# Shaping a minibinder against a MarR family regulator

Target, a MarR family transcriptional regulator from Bacteroidales: MQENMKDKETYLFKKSQGFRTIRFHLTAEAIEWLDGTTKDDDDNIISNRILFKSLLSRMRLVPGRDNSFRRPQELQPGQLQFSETRLAEEWHMGRKKVRNLLATMERLGLITVSTSKVASVASVTCIEGWTDRQGSYVSNPCQPSQMALERPLNGF

Starting binder, 93 residues: DDEIFFNFRISFVKKGDGSEIEIEAIVVDEDGNKIKVKARLRISDDESEEEFKKRPFKVEFKFDDDDVDDEIKDELIKYLKKAIRIVLKLYFN

Structure prediction before any mutation:
Amino acid sequence: MQENMKDKETYLFKKSQGFRTIRFHLTAEAIEWLDGTTKDDDDNIISNRILFKSLLSRMRLVPGRDNSFRRPQELQPGQLQFSETRLAEEWHMGRKKVRNLLATMERLGLITVSTSKVASVASVTCIEGWTDRQGSYVSNPCQPSQMALERPLNGF
Amino acid sequence: DDEIFFNFRISFVKKGDGSEIEIEAIVVDEDGNKIKVKARLRISDDESEEEFKKRPFKVEFKFDDDDVDDEIKDELIKYLKKAIRIVLKLYFN
């Protein structure tokens, strides 16, 4: 089955994405957590990087809306819309555990979360940028304007 | 007083018929002293994850300062292996 050309331009992690440059900023603590696991409601063990990858798979590369939601939000590149109920179903966990995992990801610098009464949006903050299909580098607008590695340590 | 912080910039860069993982790490001690480390690893386009796992782990380290303590080197290698595994899982699957 052919992939939709719009999907390749909209989302970062598809099978044919081996042509992209991708840059991450990770702390040792984030690396340790991503290497770890969480138990679901049936005591099945799930890798934390799989939980994070499910969020990354929703991250947009172009401005737009996710019309699968009842109240779609305007999203920038680097952002995704989610619901705790949908994540709870996908991850096979209770909503409180989903909130705690998202709070952990935020504390680790992987994402930031903005929650209103009508929608929840996450911004992926651990990716500096990527290349588009034309090979041009695009900075992630959701990452702080300074590179975190250089800013706290007076770059090299 | 002995806590060491590691911060990593990990670039997965397409280069010719393969890809290169470039890692720049800054080791910061509690006093704010900095040691810069660079590492580079190459993956062929034809290489599967299983083939990569079978290779010996070899990464070239470049330190900006005097010889780094073996304990710091060992801890750095530990985190580099974890970081590479995470990025490769995102890349391969």
């Amino acid at each position: 089955m052919q992939e939709n050309m719009k999907d390749k331009e909209t989302y970062l992690f598809k099978k044919s994405q081996g042509f992209r440059t991708i840059r991450f900023h990770l702390t040792a603590e984030a690396i340790e957590w991503l290497d770890g696991t969480t138990k679901d409601d049936d005591d099945n063990i799930i890798s934390n990087r799989i939980l994070f990858k499910s969020l990354l798979s929703r991250m947009r590369l172009v401005p737009g809306r996710d019309n699968s939601f009842r109240r779609p939000q305007e999203l920038q590149p680097g952002q995704l819309q989610f619901s705790e109920t949908r994540l709870a179903e996908e991850w096979h966990m209770g909503r409180k555990k989903v909130r705690n995992l998202l709070a952990t990801m935020e504390r680790l610098g992987l994402i930031t979360v903005s929650t209103s009464k009508v929608a929840s949006v996450a911004s992926v903050t651990c990716i500096e940028g990527w290349t588009d299909r034309q090979g041009s580098y695009v900075s992630n607008p959701c990452q702080p304007s300074q590179m975190a590695l250089e800013r706290p340590l007076n770059g090299f | 007083d002995d806590e060491i912080f590691f911060n990593f910039r990990i670039s997965f860069v397409k280069k010719g018929d393969g890809s290169e993982i470039e890692i720049e790490a800054i080791v910061v001690d509690e006093d704010g002293n900095k040691i810069k480390v660079k590492a580079r690893l190459r993956i062929s386009d034809d290489e599967s994850e299983e083939e990569f796992k079978k290779r010996p782990f070899k990464v070239e380290f470049k330190f900006d300062d005097d010889d780094v303590d073996d304990e710091i080197k060992d801890e750095l290698i530990k985190y580099l292996k974890k970081a590479i595994r995470i990025v490769l899982k995102l890349y391969f699957n």

The site on the target includes a strand running from Ile22 to Thr27, the loop before it, and helical residues such as Ile31, Asp35 and Lys53. The binder pairs its first strand with that target strand and lays its second helix alongside. All structures are computed, and each mutation's effect is inferred from the predicted interface rather than measured.

## Candidate 1: F8M and D64N

The binder's Phe8, in the first strand, touches target Ala28 and Ile31, while Asp64, in a loop, has no lasting target contact. This variant is predicted to keep about the same affinity, and the starting sequence remains the working design. Met8 preserves the backbone hydrogen bond to target Leu26 and rests against Leu26 and Ile31, suggesting that a flexible nonpolar chain can replace the ring.

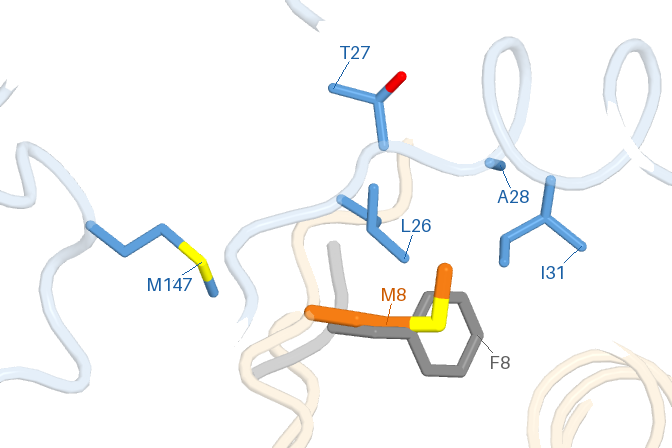
F8M beside target Leu26, Ala28 and Ile31, with the old side chain gray, the new one orange and target residues blue. Each close-up shows one of several predicted models, with close polar atoms joined by dashes; a bond that most other predictions lack is treated as absent in the text.

## Candidate 2: S11E and L90Y

Ser11, in the first strand, hydrogen-bonds to target Arg23. Leu90, in the second helix, nestles among target Phe24, Lys53 and Leu56. After these mutations the binder is expected to bind more loosely, so neither is kept. Glu11 gains a salt bridge to Arg23, but Tyr90 leaves Phe24 and Leu56 and hydrogen-bonds to the target's Arg49 backbone. The lost nonpolar contact may outweigh the new bonds.

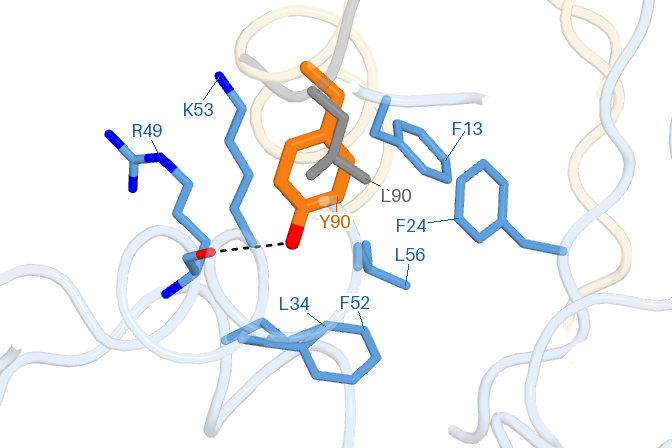
L90Y with target Phe24, Arg49, Lys53 and Leu56.

## Candidate 3: R9K and K78R

The first strand's Arg9 forms a salt bridge with target Glu128, despite lying near the target's positive Arg23. Binder Lys78 only grazes target Glu32. Predicted engagement of the target wanes, and the pair is dropped. No reliable binding arrangement emerges to explain why. Both mutations preserve charge, so side-chain shape may matter at one position or both.

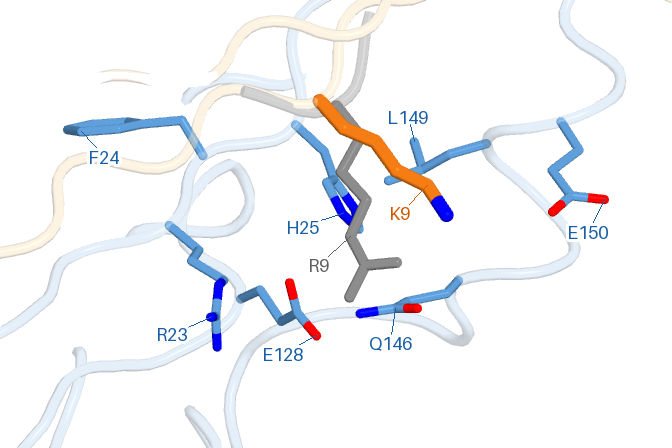
R9K with target Arg23, His25 and Glu128.

## Candidate 4: S11K and L90F

The binder's Ser11, partner of target Arg23, now becomes positive, and Leu90, beside target Phe24 and Leu56, becomes aromatic. The modelled hold on the target is far looser, and the working design stands. The complex is too uncertain for contacts to be read. Lysine might repel Arg23, or the ring might fit poorly where leucine sits.

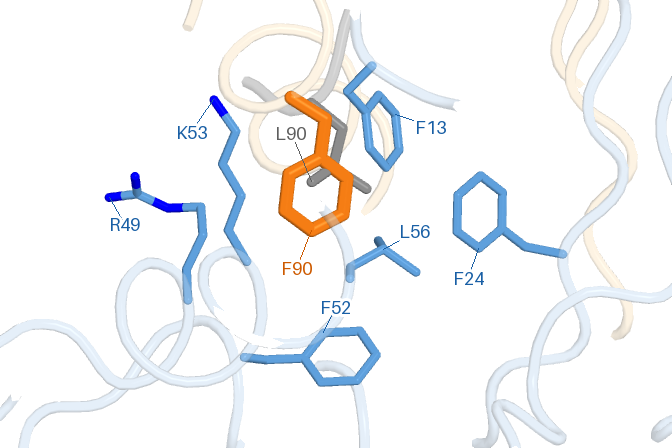
L90F with target Phe24, Lys53 and Leu56.

## Candidate 5: F6Y and V87M

Phe6, in the first strand, touches target Ala28 and shares a backbone hydrogen bond with it. Val87, in the second helix, has no regular target partner. The variant gains predicted affinity and becomes the working design. Tyr6 still touches Ala28, without the hydrogen bond, while Met87 reaches target Phe24. That added nonpolar contact is a plausible cause, though neither mutation is tested alone.

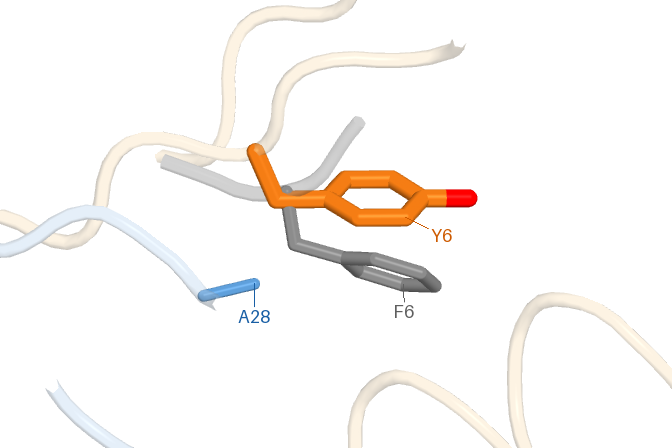
F6Y beside target Ala28.

## Candidate 6: I10F and S11D

Binder Ile10 pairs its backbone with target Phe24 and leans on Leu26, while Ser11 bonds to target Arg23. With both replaced, the binder is expected to bind far more loosely, and the mutations are discarded. The binder shifts, leaving Phe10 and Asp11 just brushing target Ile22 and Thr21, respectively. The bulkier ring may disrupt the strand pairing.

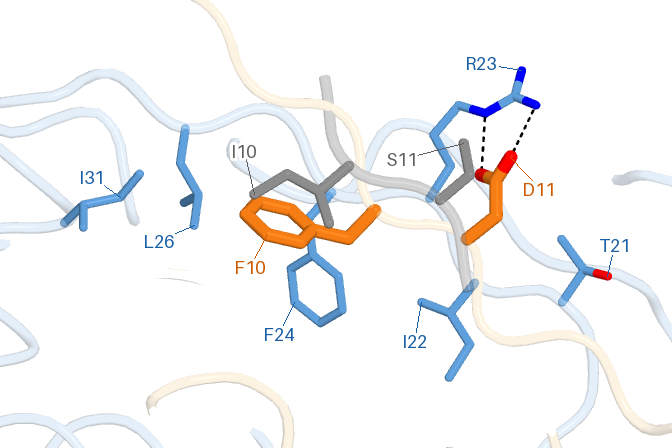
I10F and S11D with target Thr21, Ile22, Arg23, Phe24 and Leu26.

## Candidate 7: F12L and G18Y

Phe12, in the first strand, touches target Phe19 and pairs its backbone with Ile22. Gly18, in the second strand, has no lasting target contact. Computed engagement intensifies, and both mutations join F6Y and V87M in the working design. Leu12 keeps the backbone bond but loses Phe19, and Tyr18 finds no steady partner. Binder Lys38 now meets target Phe156, but the contacts do not clearly explain the gain.

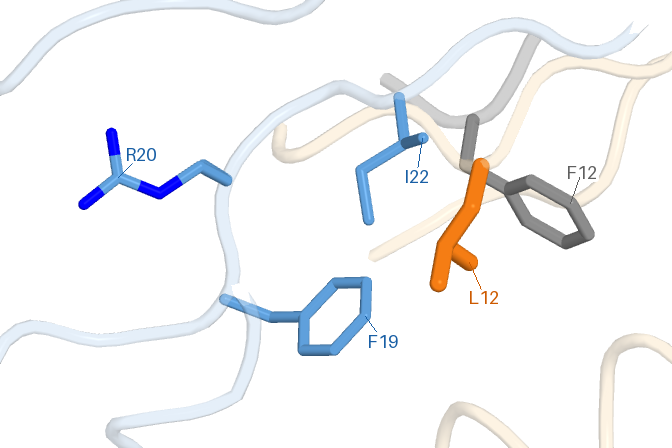
F12L with target Phe19, Arg20 and Ile22.

## Candidate 8: S11D and G16E

Binder Ser11 touches and hydrogen-bonds to target Arg23, whereas Gly16 sits in a loop without a steady partner. The predicted hold is neither tighter nor looser, so the working design is unchanged. Asp11 forms a salt bridge with Arg23, but the binder shifts and its Arg9 loses target Glu128, perhaps an even trade. Aspartate's tolerance here points toward I10F as the trouble in candidate 6, although the background differs.

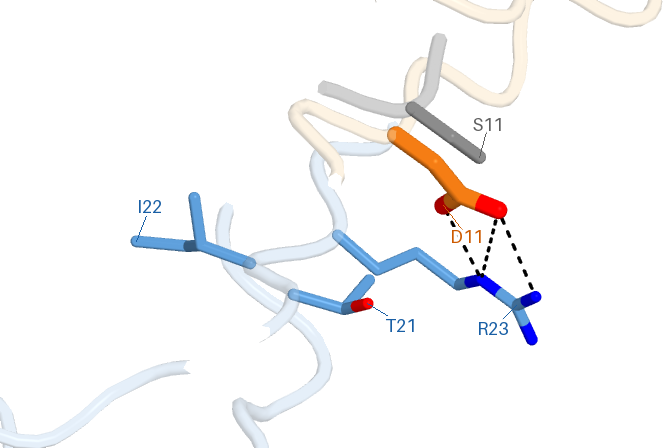
S11D with target Thr21, Ile22 and Arg23.

## Candidate 9: R9E and D64L

Binder Arg9 rests on target His25 and bridges to Glu128, while the loop residue Asp64 has no regular contact. This variant loses much of its predicted affinity and is set aside. Glu9 pairs with target Arg23 but puts a negative charge near Glu128, and Leu64 gains no partner. Attracting Arg23 apparently cannot replace what arginine provides here.

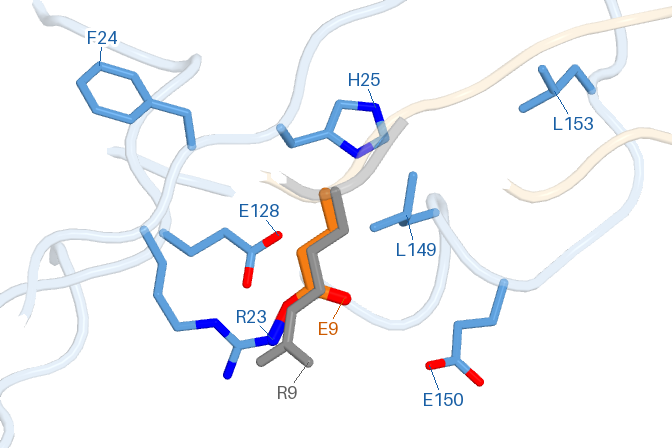
R9E with target Arg23, His25 and Glu128.

## Candidate 10: E24L and K38L

Glu24, in the binder's second strand, skims target Leu153, and Lys38, in the third, touches target Phe156. After these mutations the binder is expected to bind about as before, and they are not carried forward. Both leucines contact Phe156, so extra nonpolar surface at this end of the target seems to add little.

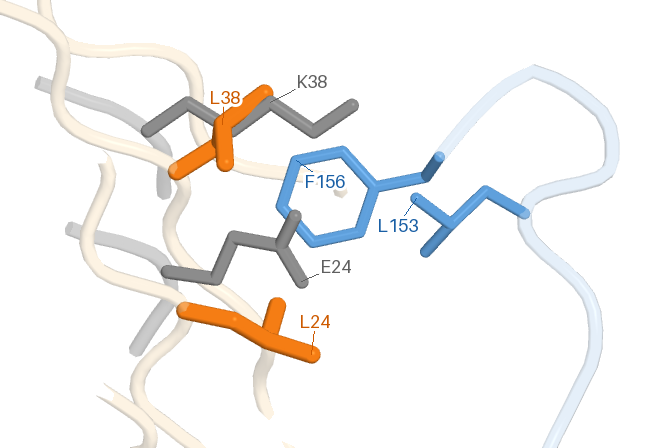
K38L and E24L with target Leu153 and Phe156.

## Candidate 11: S11D and V13T

In the first strand, Ser11 bonds to target Arg23 and Val13 lightly touches target Thr21. Modelled engagement persists essentially unchanged, as does the working design. Asp11 again bridges to Arg23, and Thr13 hydrogen-bonds to Thr21. The binder shifts, however, and its Lys14 trades a bond to Thr21 for one to target Arg20. Such exposed polar bonds may gain little over bonds to water.

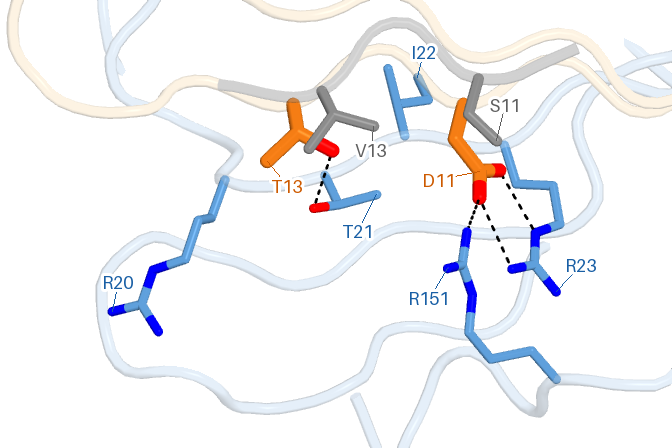
S11D and V13T with target Arg20, Thr21 and Arg23.

## Candidate 12: R9V and K14E

Binder Arg9 contacts target His25 and Glu128. Lys14, further along the strand, touches target Phe19 and bonds to Thr21. The predicted hold becomes much looser, and the pair is rejected. Val9 retains His25 but cannot form the salt bridge, while Glu14 keeps Phe19 and pairs its backbone with target Arg20. Losing arginine is a likely cause, as all three candidates that replace it fall behind.

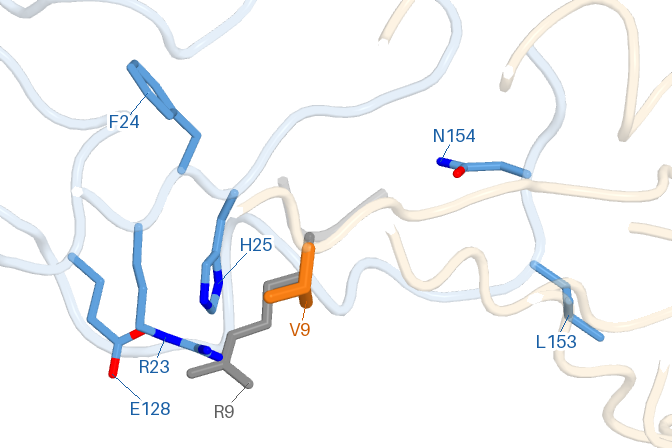
R9V with target Arg23, His25 and Glu128.

## Candidate 13: Y6F and L12H

Binder Tyr6 touches target Ala28, and Leu12 pairs its backbone with target Ile22. The variant suffers a large predicted loss of affinity and is not kept. Phe6 still touches Ala28, but the binder shifts and His12 loses the pairing, merely brushing target Phe19 and Arg20. Since phenylalanine and leucine both maintain that bond, position 12 may need a nonpolar side chain.

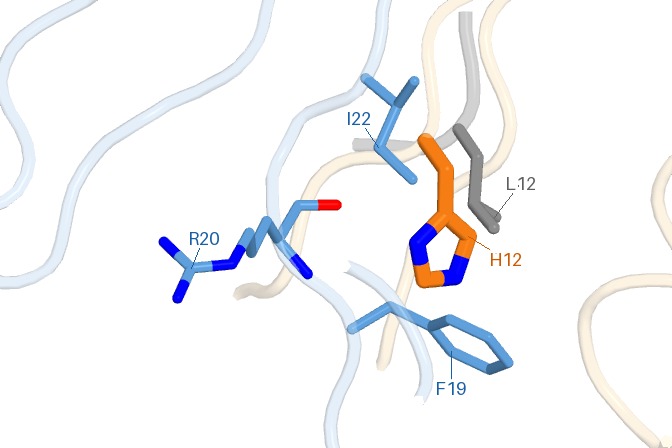
L12H with target Phe19, Arg20 and Ile22.

## Candidate 14: F8Y and K89E

Binder Phe8 contacts target Ala28 and Ile31. Lys89, in the second helix, lies along target Arg49 and Ile50 and makes a backbone hydrogen bond with Lys53. After these mutations the binder is expected to bind far more loosely, so the working design stays. Tyr8 keeps the ring's contacts, while Glu89 loses the Lys53 bond. That loss, or a hydroxyl in nonpolar surroundings, could be responsible.

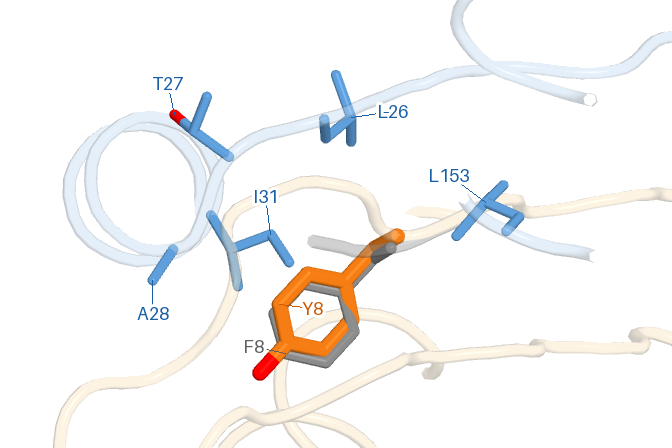
F8Y with target Leu26, Ala28 and Ile31.

## Candidate 15: F8N and K89R

The binder's Phe8, against target Ala28 and Ile31, becomes small and polar, while Lys89, beside target Arg49, Ile50 and Lys53, stays positive. Predicted engagement wanes sharply, and neither mutation is adopted. Asn8 adds a hydrogen bond to the target's Leu26 backbone but loses Ala28. Arg89 loses Ile50 and Lys53 and brings its charge near Arg49. Either lost nonpolar contact or repulsion could explain the decline.

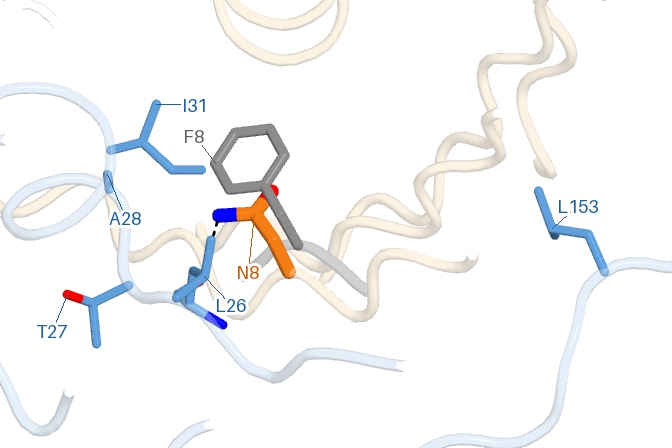
F8N with target Leu26, Ala28 and Ile31.

## The resulting design

The best design is candidate 7, carrying F6Y, F12L, G18Y and V87M. Its interface is modelled with confidence, and it is predicted to bind far better than the start.

Final sequence: DDEIFYNFRISLVKKGDYSEIEIEAIVVDEDGNKIKVKARLRISDDESEEEFKKRPFKVEFKFDDDDVDDEIKDELIKYLKKAIRIMLKLYFN

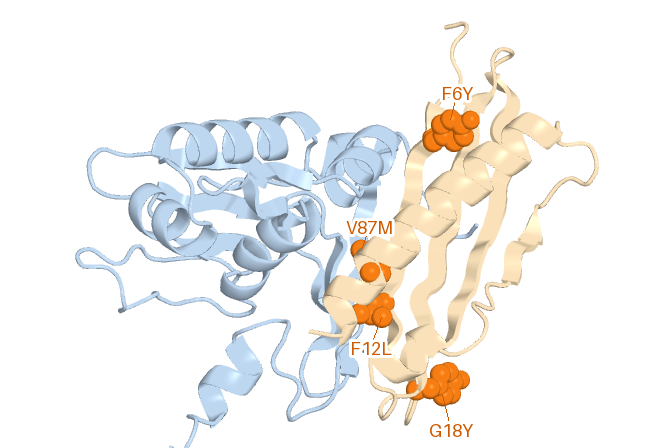
The final complex, with the target pale blue, the binder pale orange and side chains that differ from the start as orange spheres.

## What this target wants

The predictions favor a binder strand whose positions 8, 10 and 12 pair with target Leu26, Phe24 and Ile22. Nonpolar side chains suit all three: phenylalanine or methionine at 8, isoleucine at 10, and leucine at 12. Arginine is favored at 9, facing target Glu128, and position 11 accepts serine or aspartate opposite target Arg23.

On the binder's helix, the predictions favor Met87 and Leu90 against target Phe24, and Lys89 along target Arg49 and Ile50. Binder Lys82 and Arg85 supply salt bridges to target Glu32 and Asp35, though neither is varied.

Because mutations come in pairs, individual blame remains uncertain. Still, the predictions argue against polar groups at 8 or 12, aromatic rings at 10 or 90, lysine at 11, and replacing Arg9 or Lys89. They do not favor trading nonpolar contact or strand pairing for an extra salt bridge or hydrogen bond.